A binder for this site on the SseB protein N-terminal domain-containing protein from Microbacteriaceae faced a mixed chemical problem. The target's strands presented aromatic and aliphatic side chains, while acidic and basic residues lay among them and on the neighbouring helix and loops. Covering such a surface meant shielding nonpolar groups from water without stranding polar ones.

Target sequence: MWSTSPSEPSEPSQPSGGTIVPPVLYLPVIDMPDDQGRMFAVRPLTNGRTGLLAYTALDRLAACCGEQQPWVMLPTPELGRVKQAQAFDVVAFDLPVPTSQRSGGRIA

Starting antibody Fv: VH: QVQLVQSGAEVKKPGSSVKVSCKASGGTFTNYDIHWVRQAPGQGLEWIGRIDPEYGTTNYNQKFKGRATITADKSTSTAYMELSSLRSEDTAVYYCARGGPFGLGPIQYWGQGTLVTVSS VL: QIQLTQSPSSLSASVGDRVTITCSASSSLSSLYWYQQKPGKAPKAWIYYTSKLASGVPSRFSGSGSGTDYTLTISSLQPEDFATYYCQQGNGYPWTFGGGTKVEIK

In silico complex, binder last:
């Protein structure tokens, strides 16, 4: 029987100690099947909530999601627009995606 | 099957306004962004802005902010672009085009274009 | 805002030639779009997401690139490829187009 757990846990990340969220975030995007365009990466977290993946720097996105991960740049105040369009519970900052959940250098 | 049909050509005087319409058919109007792009004679493509018809949110090229207004009417599946304080350099073909939902997808379908001529 | 510089602005080549068009961005992109436009016509989406050919685009076309540098290549130029090609970024607002590359057949 295959394990239902990823090889590395997905946990929400929080800016530490009074840290200001940067003015621009990098959001990985997922190709929809059948040429239906792209959507933002929203993944289940170990605490039972869903997280919108957001990265504070491109090199962090590459390390956490893969070198070939497509992304868009989003002004941080626009996160409310994303939530209106795509459901998620929290923003997960700089969360590593386990390598078992990647293919071809990007989120599977 | 997706079609974007624009209003007809217009001749305008400097200082006036123009409002170009874009009626969409095929697919669900509110699921996709509508973009406006213009092309002056012999020149390249210039992005004006976009609208999300479901939420009414817009983004504009700063060059046109304050002069361009993009709106959408869900009941008629029609988007509009209004450009005010027209100048001769605003003479161009104006295209509407459909992009992916929430601005994430490519611009895939283009209207036929609307020539706007600004002359005294 | 992200500027896109296309090179060359125009070119002439013979039928059968390999043609390469470049698009350089002022900051890093994750992907790029290409459009073909013939005189008097609206642009057509040609290459999506850097390298995915739009429906009906001949396999002699390809796209590649990463970071700030992207290319469109025609492996064997045909008479119907006579057009202007534009690159476009949608990674951040405002969206921007390159200045275009006019391809002429000798």
């Amino acid at each position: 029987m295959w394990s239902t757990s990823p090889s590395e846990p997905s946990e929400p990340s929080q800016p530490s100690g009074g840290t200001i969220v940067p003015p621009v975030l990098y959001l990985p995007v997922i190709d929809m099947p059948d040429d239906q365009g792209r959507m933002f990466a929203v993944r289940p977290l170990t605490n039972g909530r869903t997280g919108l993946l957001a990265y504070t720097a491109l090199d962090r996105l590459a390390a956490c999601c893969g070198e070939q991960q497509p992304w868009v740049m989003l002004p941080t105040p626009e996160l409310g627009r994303v939530k209106q369009a795509q459901a998620f519970d929290v923003v997960a900052f700089d969360l590593p995606v386990p390598t078992s959940q990647r293919s071809g250098g990007r989120i599977a | 099957q997706v079609q974007l049909v624009q209003s007809g050509a217009e001749v305008k005087k400097p200082g006036s306004s123009v409002k170009v319409s874009c009626k969409a058919s095929g697919g669900t109007f509110t699921n996709y962004d509508i973009h406006w792009v213009r092309q002056a004679p012999g020149q390249g493509l210039e992005w004006i802005g976009r609208i999300d018809p479901e939420y009414g949110t817009t983004n504009y090229n700063q060059k046109f902010k304050g002069r361009a207004t993009i709106t959408a009417d869900k009941s008629t599946s029609t988007a509009y672009m209004e450009l005010s304080s027209l100048r001769s350099e605003d003479t161009a073909v104006y295209y509407c085009a459909r992009g992916g939902p929430f601005g994430l997808g490519p611009i895939q379908y283009w209207g036929q274009g609307t020539l706007v001529t600004v002359s005294s | 805002q992200i500027q896109l510089t296309q090179s060359p602005s125009s070119l002439s080549a013979s039928v059968g030639d390999r043609v390469t068009i470049t698009c350089s961005a002022s900051s890093s992109l994750s992907s790029l779009y290409w459009y073909q436009q013939k005189p008097g016509k609206a642009p057509k989406a040609w290459i999506y997401y850097t390298s995915k050919l739009a429906s009906g685009v001949p396999s002699r076309f390809s796209g590649s690139g990463s970071g700030t540098d992207y290319t469109l290549t025609i492996s064997s130029l045909q008479p119907e490829d006579f057009a202007t090609y534009y690159c476009q970024q949608g990674n951040g607002y405002p969206w921007t187009f390159g200045g275009g590359t006019k391809v002429e057949i000798k």

All structures and binding outcomes here came from computed models of the interface, and none was measured. Binder residues are marked VH or VL and numbered sequentially along each chain, and residues without a chain label belong to the target.

In the starting model, which served as the first baseline, VL Ser30 and VL Asn91 hydrogen-bonded to the backbone of Trp71. VH Leu104 rested against Phe40 and Val72, and VH Phe102 against Ala85. Among the charged groups, VL Lys52 paired with Asp35, and VH Arg50 lay near Arg81.

The first candidate, VL p.Tyr49Asp in CDR-L2, ranked lower than the baseline. The tyrosine had lain against Arg38, and with aspartate the complex could not be modelled with confidence. A carboxylate might seem a natural partner for arginine, but the result suggested that the broad face of a ring suited this spot better.

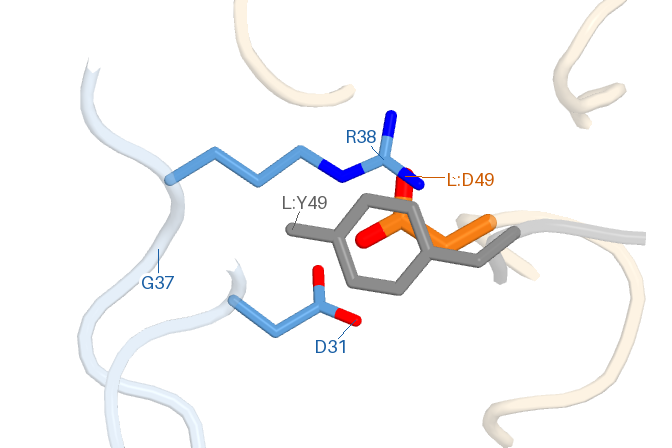
VL p.Tyr49Asp near Asp31, Gly37 and Arg38, with the old side chain in gray, the new one in orange and target residues in blue. Each close-up shows one of several predicted models, with close polar atoms joined by dashes; the text follows the consensus of the predictions, so the two can differ.

With VL p.Lys52Tyr, also in CDR-L2, the Fv was predicted to bind more weakly. The lysine had formed a salt bridge with Asp35 in a target loop, which a neutral tyrosine could not reproduce. Losing that pair was a plausible cause, although the variant gave no reliable structure to inspect.

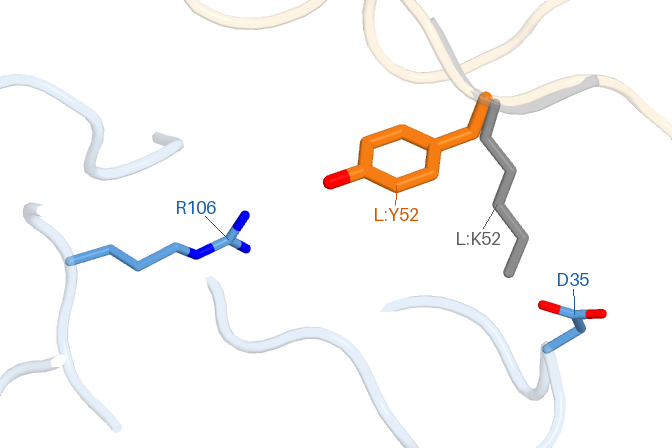
VL p.Lys52Tyr laid onto the baseline pose, with target Asp35 and Arg106.

VL p.Ser31Pro in CDR-L1 was inferior by the score. The serine had hydrogen-bonded to Arg38, whereas the proline variant's placement was uncertain. Proline brought a more restricted backbone and no hydroxyl, and either could have mattered.

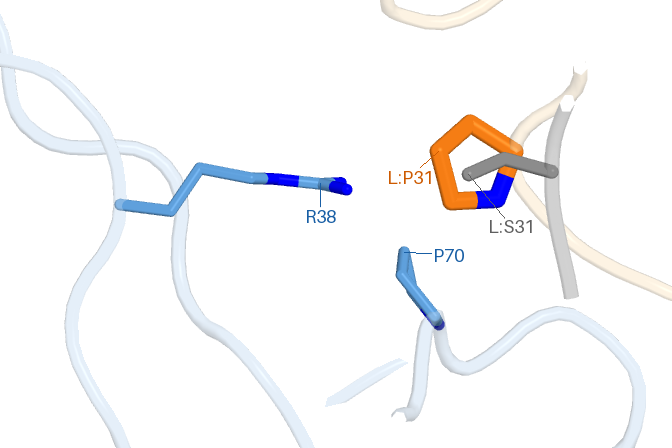
VL p.Ser31Pro beside target Arg38 and Pro70.

The CDR-H2 change VH p.Asn59Asp ranked worse. The asparagine had made no consistent contact with the target, and the nearly same-sized but charged aspartate yielded no dependable pose, so the contacts did not explain the result.

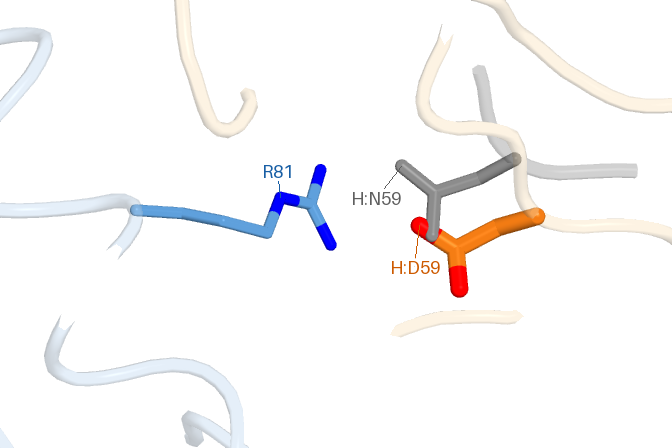
VH p.Asn59Asp shown with target Arg81.

The modelled interface deteriorated with VL p.Asn91Ile in CDR-L3. The asparagine had packed against Trp71 and hydrogen-bonded to its backbone, while its own main chain bonded to that of Met73. No trustworthy arrangement emerged for isoleucine, whose branched hydrocarbon probably could not stand in for an amide beside the target strand.

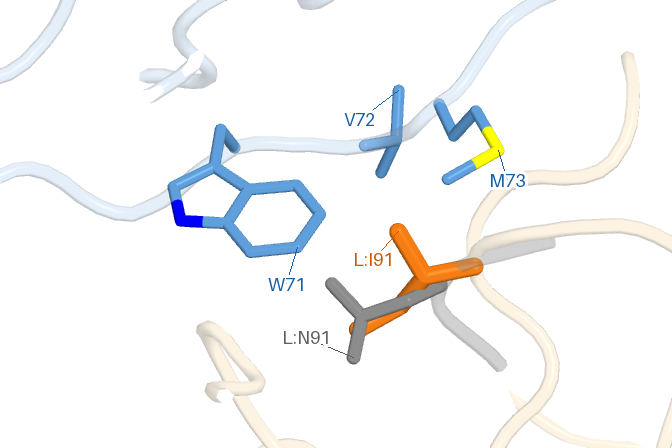
VL p.Asn91Ile alongside target Trp71, Val72 and Met73.

VL p.Ser30Val in CDR-L1 ranked below the baseline, which was still the starting design. The serine had nestled against Pro70 and Trp71 and hydrogen-bonded to the Trp71 backbone. The valine variant could not be placed securely, perhaps because it added bulk while depriving that backbone of a polar partner.

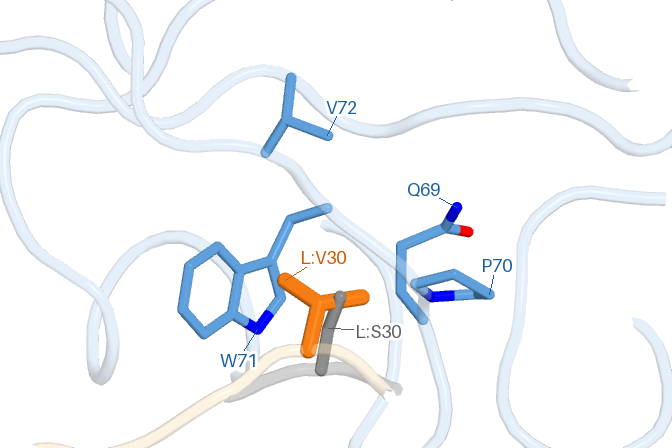
VL p.Ser30Val superimposed on the baseline pose, with target Gln69, Pro70, Trp71 and Val72.

The candidate carrying VL p.Gly92Met in CDR-L3 was predicted to bind more tightly and became the baseline. Glycine had only grazed Met73, whereas methionine packed against both Trp71 and Met73. Its flexible, nonpolar side chain probably covered hydrophobic surface that glycine had left open, and the hydrogen bonds of neighbouring VL Asn91 stayed in place.

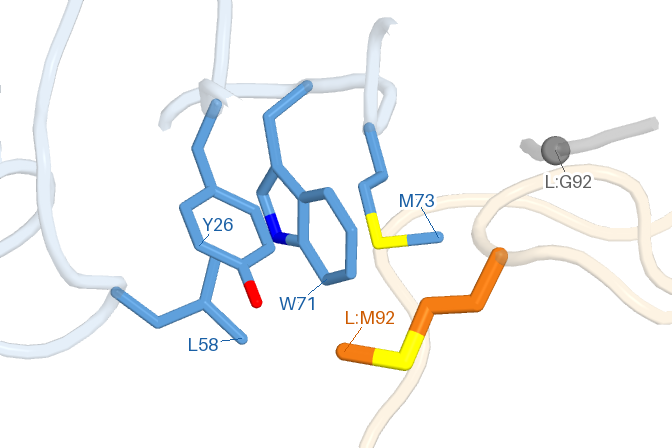
VL p.Gly92Met with target Tyr26, Leu58, Trp71 and Met73.

Against this new baseline, VH p.Pro101Tyr in CDR-H3 ranked far lower. The proline had made only marginal contact with Arg81, and the tyrosine variant had no well-defined binding mode. So little contact hardly explained the drop. Proline may instead have shaped the loop bearing VH Phe102 and VH Leu104, or tyrosine may have lacked room.

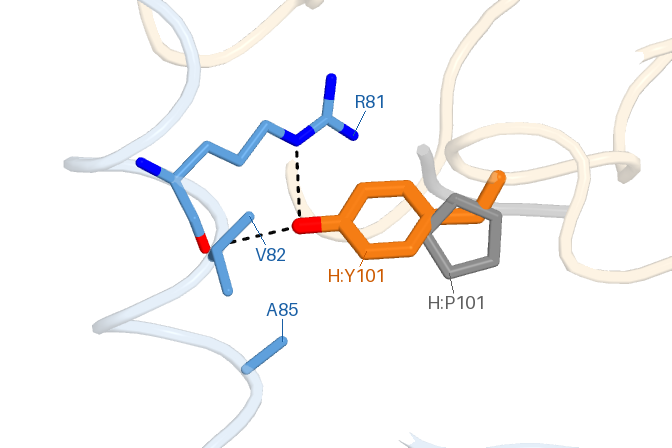
VH p.Pro101Tyr near target Arg81, Val82 and Ala85.

VL p.Asn91Ile, now made alongside VL Met92, ranked much worse. The baseline asparagine still engaged Trp71 and the Met73 backbone, and isoleucine again left the pose unresolved. The extra packing next door apparently did not make the amide dispensable.

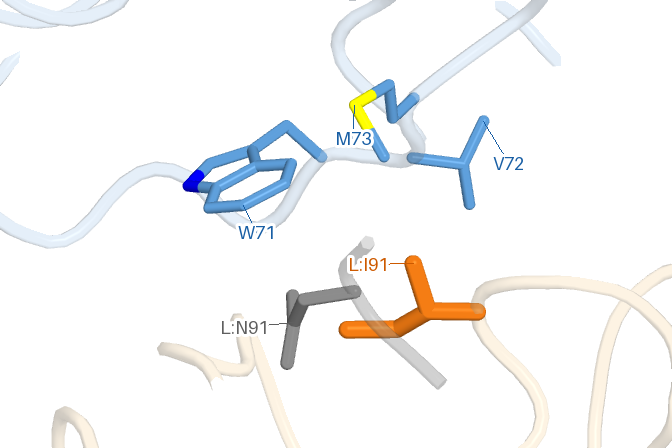
VL p.Asn91Ile shown with target Trp71, Val72 and Met73.

Predicted binding was far weaker with VL p.Asn91Lys. No convincing complex replaced the one in which asparagine had held Trp71 and Met73. Although lysine could donate hydrogen bonds, its donor was charged and sat on a much longer chain, probably a poor match for the nearby backbone.

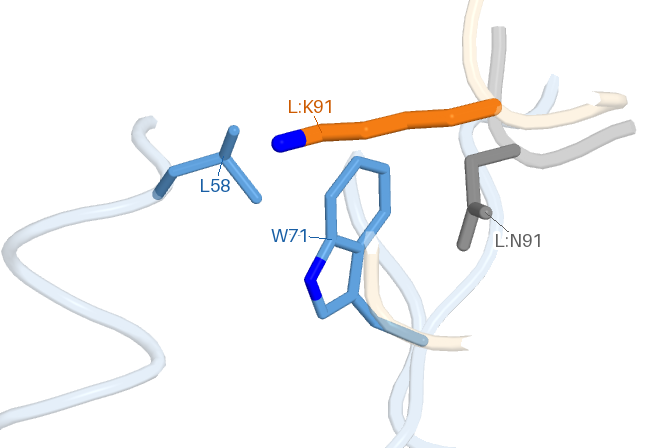
VL p.Asn91Lys laid onto the baseline pose, with target Leu58 and Trp71.

VL p.Asn91Tyr was markedly inferior by the score. A ring might in principle have packed against Trp71 as the asparagine had, but the modelling settled on no clear pose. Taken together, the isoleucine, lysine and tyrosine results suggested that this position needed a compact, neutral polar group with the reach to meet the Trp71 backbone.

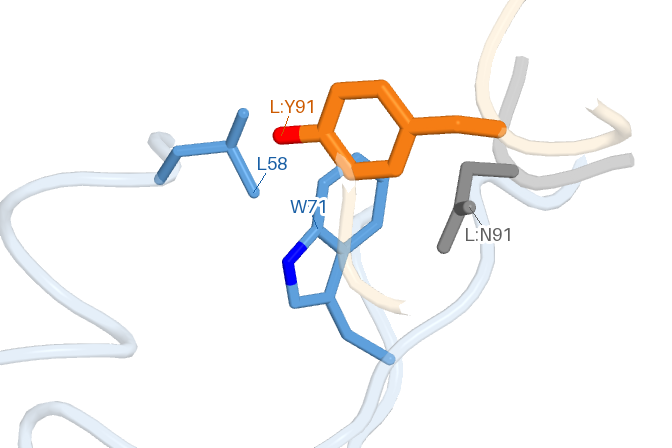
VL p.Asn91Tyr overlaid on the baseline pose, with target Leu58 and Trp71.

With VH p.Arg50His in CDR-H2, the modelled interface improved greatly, and the change joined VL Met92 in the baseline. The arginine had formed a salt bridge with Glu78 but had also held its positive charge close to Arg81. Histidine, shorter and mostly neutral, merely brushed Arg81, so relief from repulsion seemed to outweigh the lost salt bridge.

The surrounding contacts shifted as well and may have contributed. VH Thr57 now packed against Arg81, and VH Asp52 no longer sat close to the like-charged Glu78. VH Tyr55 gave up its contact with Gly80 and its hydrogen bond to the Arg81 backbone, coming to rest against Gln84.

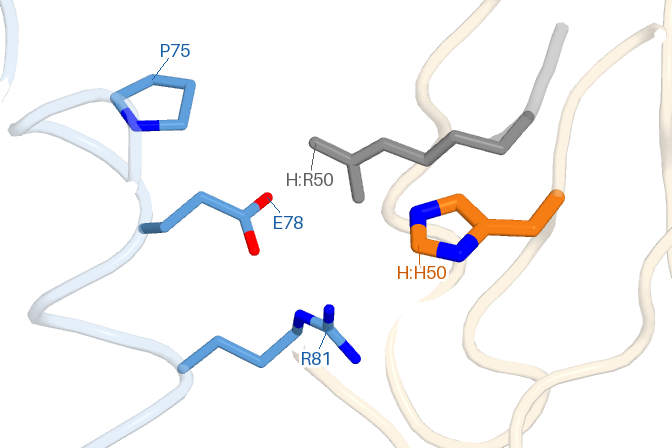
VH p.Arg50His with target Pro75, Glu78 and Arg81.

Repeated on this baseline, VL p.Ser31Pro ranked lower. Here the serine had only skimmed Arg38, and proline made faint contact with Arg38, Pro70 and Trp71. Its neighbour VL Ser30 lost its packing against Pro70 and Trp71 and exchanged its side-chain hydrogen bond to the Trp71 backbone for a main-chain one. New packing of VH Tyr55 against Arg81 and VH Thr57 against Glu78 did not compensate. Since proline fared worse whether or not the serine had bonded to Arg38, disturbance of CDR-L1 was the likelier explanation.

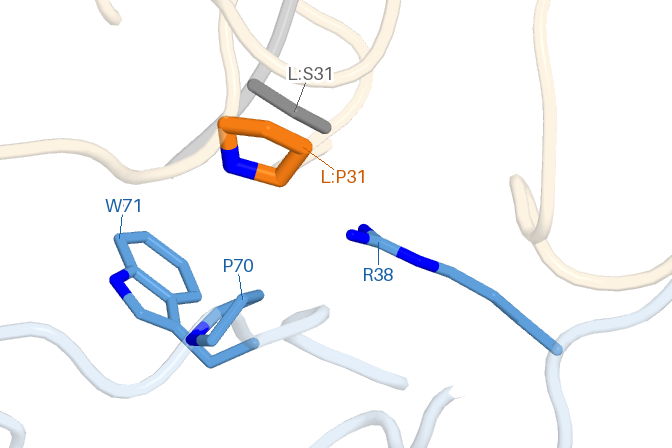
VL p.Ser31Pro beside target Arg38, Pro70 and Trp71.

VH p.Gly103Trp in CDR-H3 ranked far worse. Glycine had scarcely reached Val72, and tryptophan gained packing against Leu74. However, VH Phe102 lost its own contact with Leu74, and VH Leu104 traded Val29 for Met39. The indole appeared to win its place by displacing neighbours that already fitted well.

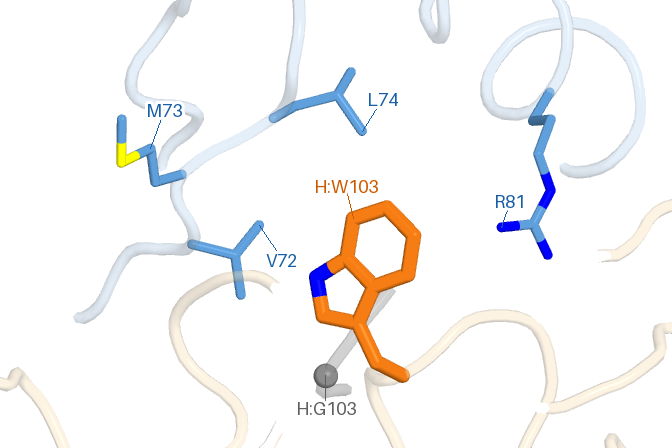
VH p.Gly103Trp among target Val72, Met73, Leu74 and Arg81.

The modelled interface deteriorated sharply with VH p.Leu104Trp in the same loop. Leucine had sat against Val29 and Phe40, while the tryptophan variant could not be positioned reliably. Both side chains were hydrophobic, which pointed to size and shape as the probable difficulty.

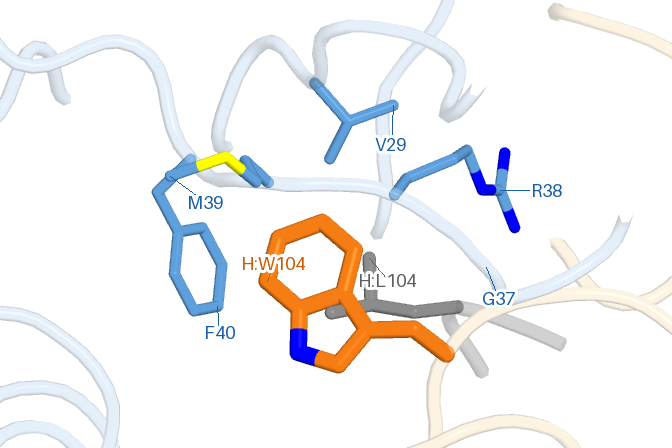
VH p.Leu104Trp with target Val29, Arg38, Met39 and Phe40.

An Fv with VL p.Gly90Asp in CDR-L3 was predicted to bind much more weakly. The glycine had lightly touched Val72, and no credible pose was found for aspartate. A carboxylate here may have been crowded or cut off from water beside a nonpolar residue, though the contacts could not establish this.

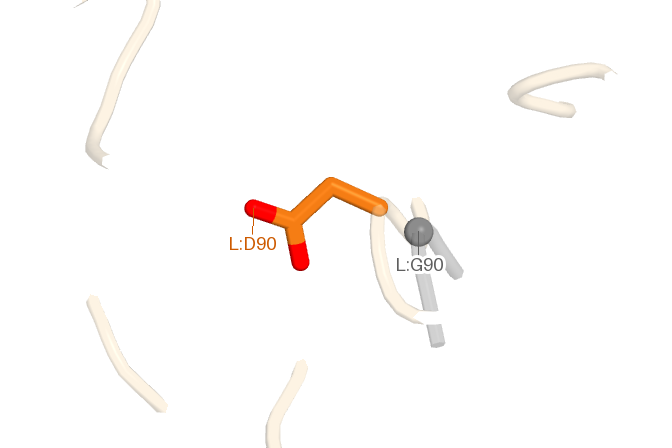
Close-up of VL p.Gly90Asp, with no target residue near enough to be drawn.

The best design overall was VH p.Arg50His + VL p.Gly92Met. It ranked far higher than the starting Fv, and its interface was predicted with moderate confidence.

Final sequence: VH: QVQLVQSGAEVKKPGSSVKVSCKASGGTFTNYDIHWVRQAPGQGLEWIGHIDPEYGTTNYNQKFKGRATITADKSTSTAYMELSSLRSEDTAVYYCARGGPFGLGPIQYWGQGTLVTVSS VL: QIQLTQSPSSLSASVGDRVTITCSASSSLSSLYWYQQKPGKAPKAWIYYTSKLASGVPSRFSGSGSGTDYTLTISSLQPEDFATYYCQQGNMYPWTFGGGTKVEIK

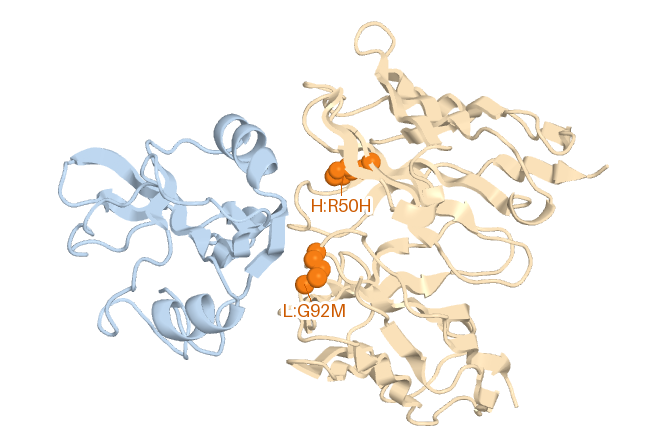
The whole final complex, with the target in pale blue, the binder in pale orange and the side chains of VH His50 and VL Met92 as orange spheres.

Along the target strand from Trp71 to Met73, the predictions favored small polar partners for the backbone and nonpolar cover for the side chains. VL Ser30 and VL Asn91 supplied the hydrogen bonds and VL Met92 the cover, with VL Tyr93 against nearby Pro75. CDR-H3 supplied further hydrophobic packing, with a medium-sized aliphatic VH Leu104 against Val29 and Phe40 and an aromatic VH Phe102 among Phe40, Leu74, Arg81, Val82 and Ala85.

Around the target's charges, the models favored a ring at VL Tyr49 for Arg38, a cation at VL Lys52 for Asp35, and the mostly neutral VH His50 near Arg81. In the final model, VH Asp33 and VH Asp52 formed salt bridges with Arg81, although neither was varied, and VH Asn59 hydrogen-bonded to Glu78. The predictions argued against positive charge beside Arg81, large rings in place of VH Pro101, VH Gly103 or VH Leu104, proline in place of VL Ser31, aspartate in place of VH Asn59, VL Tyr49 or VL Gly90, and giving up the small polar side chains that met the Trp71 backbone.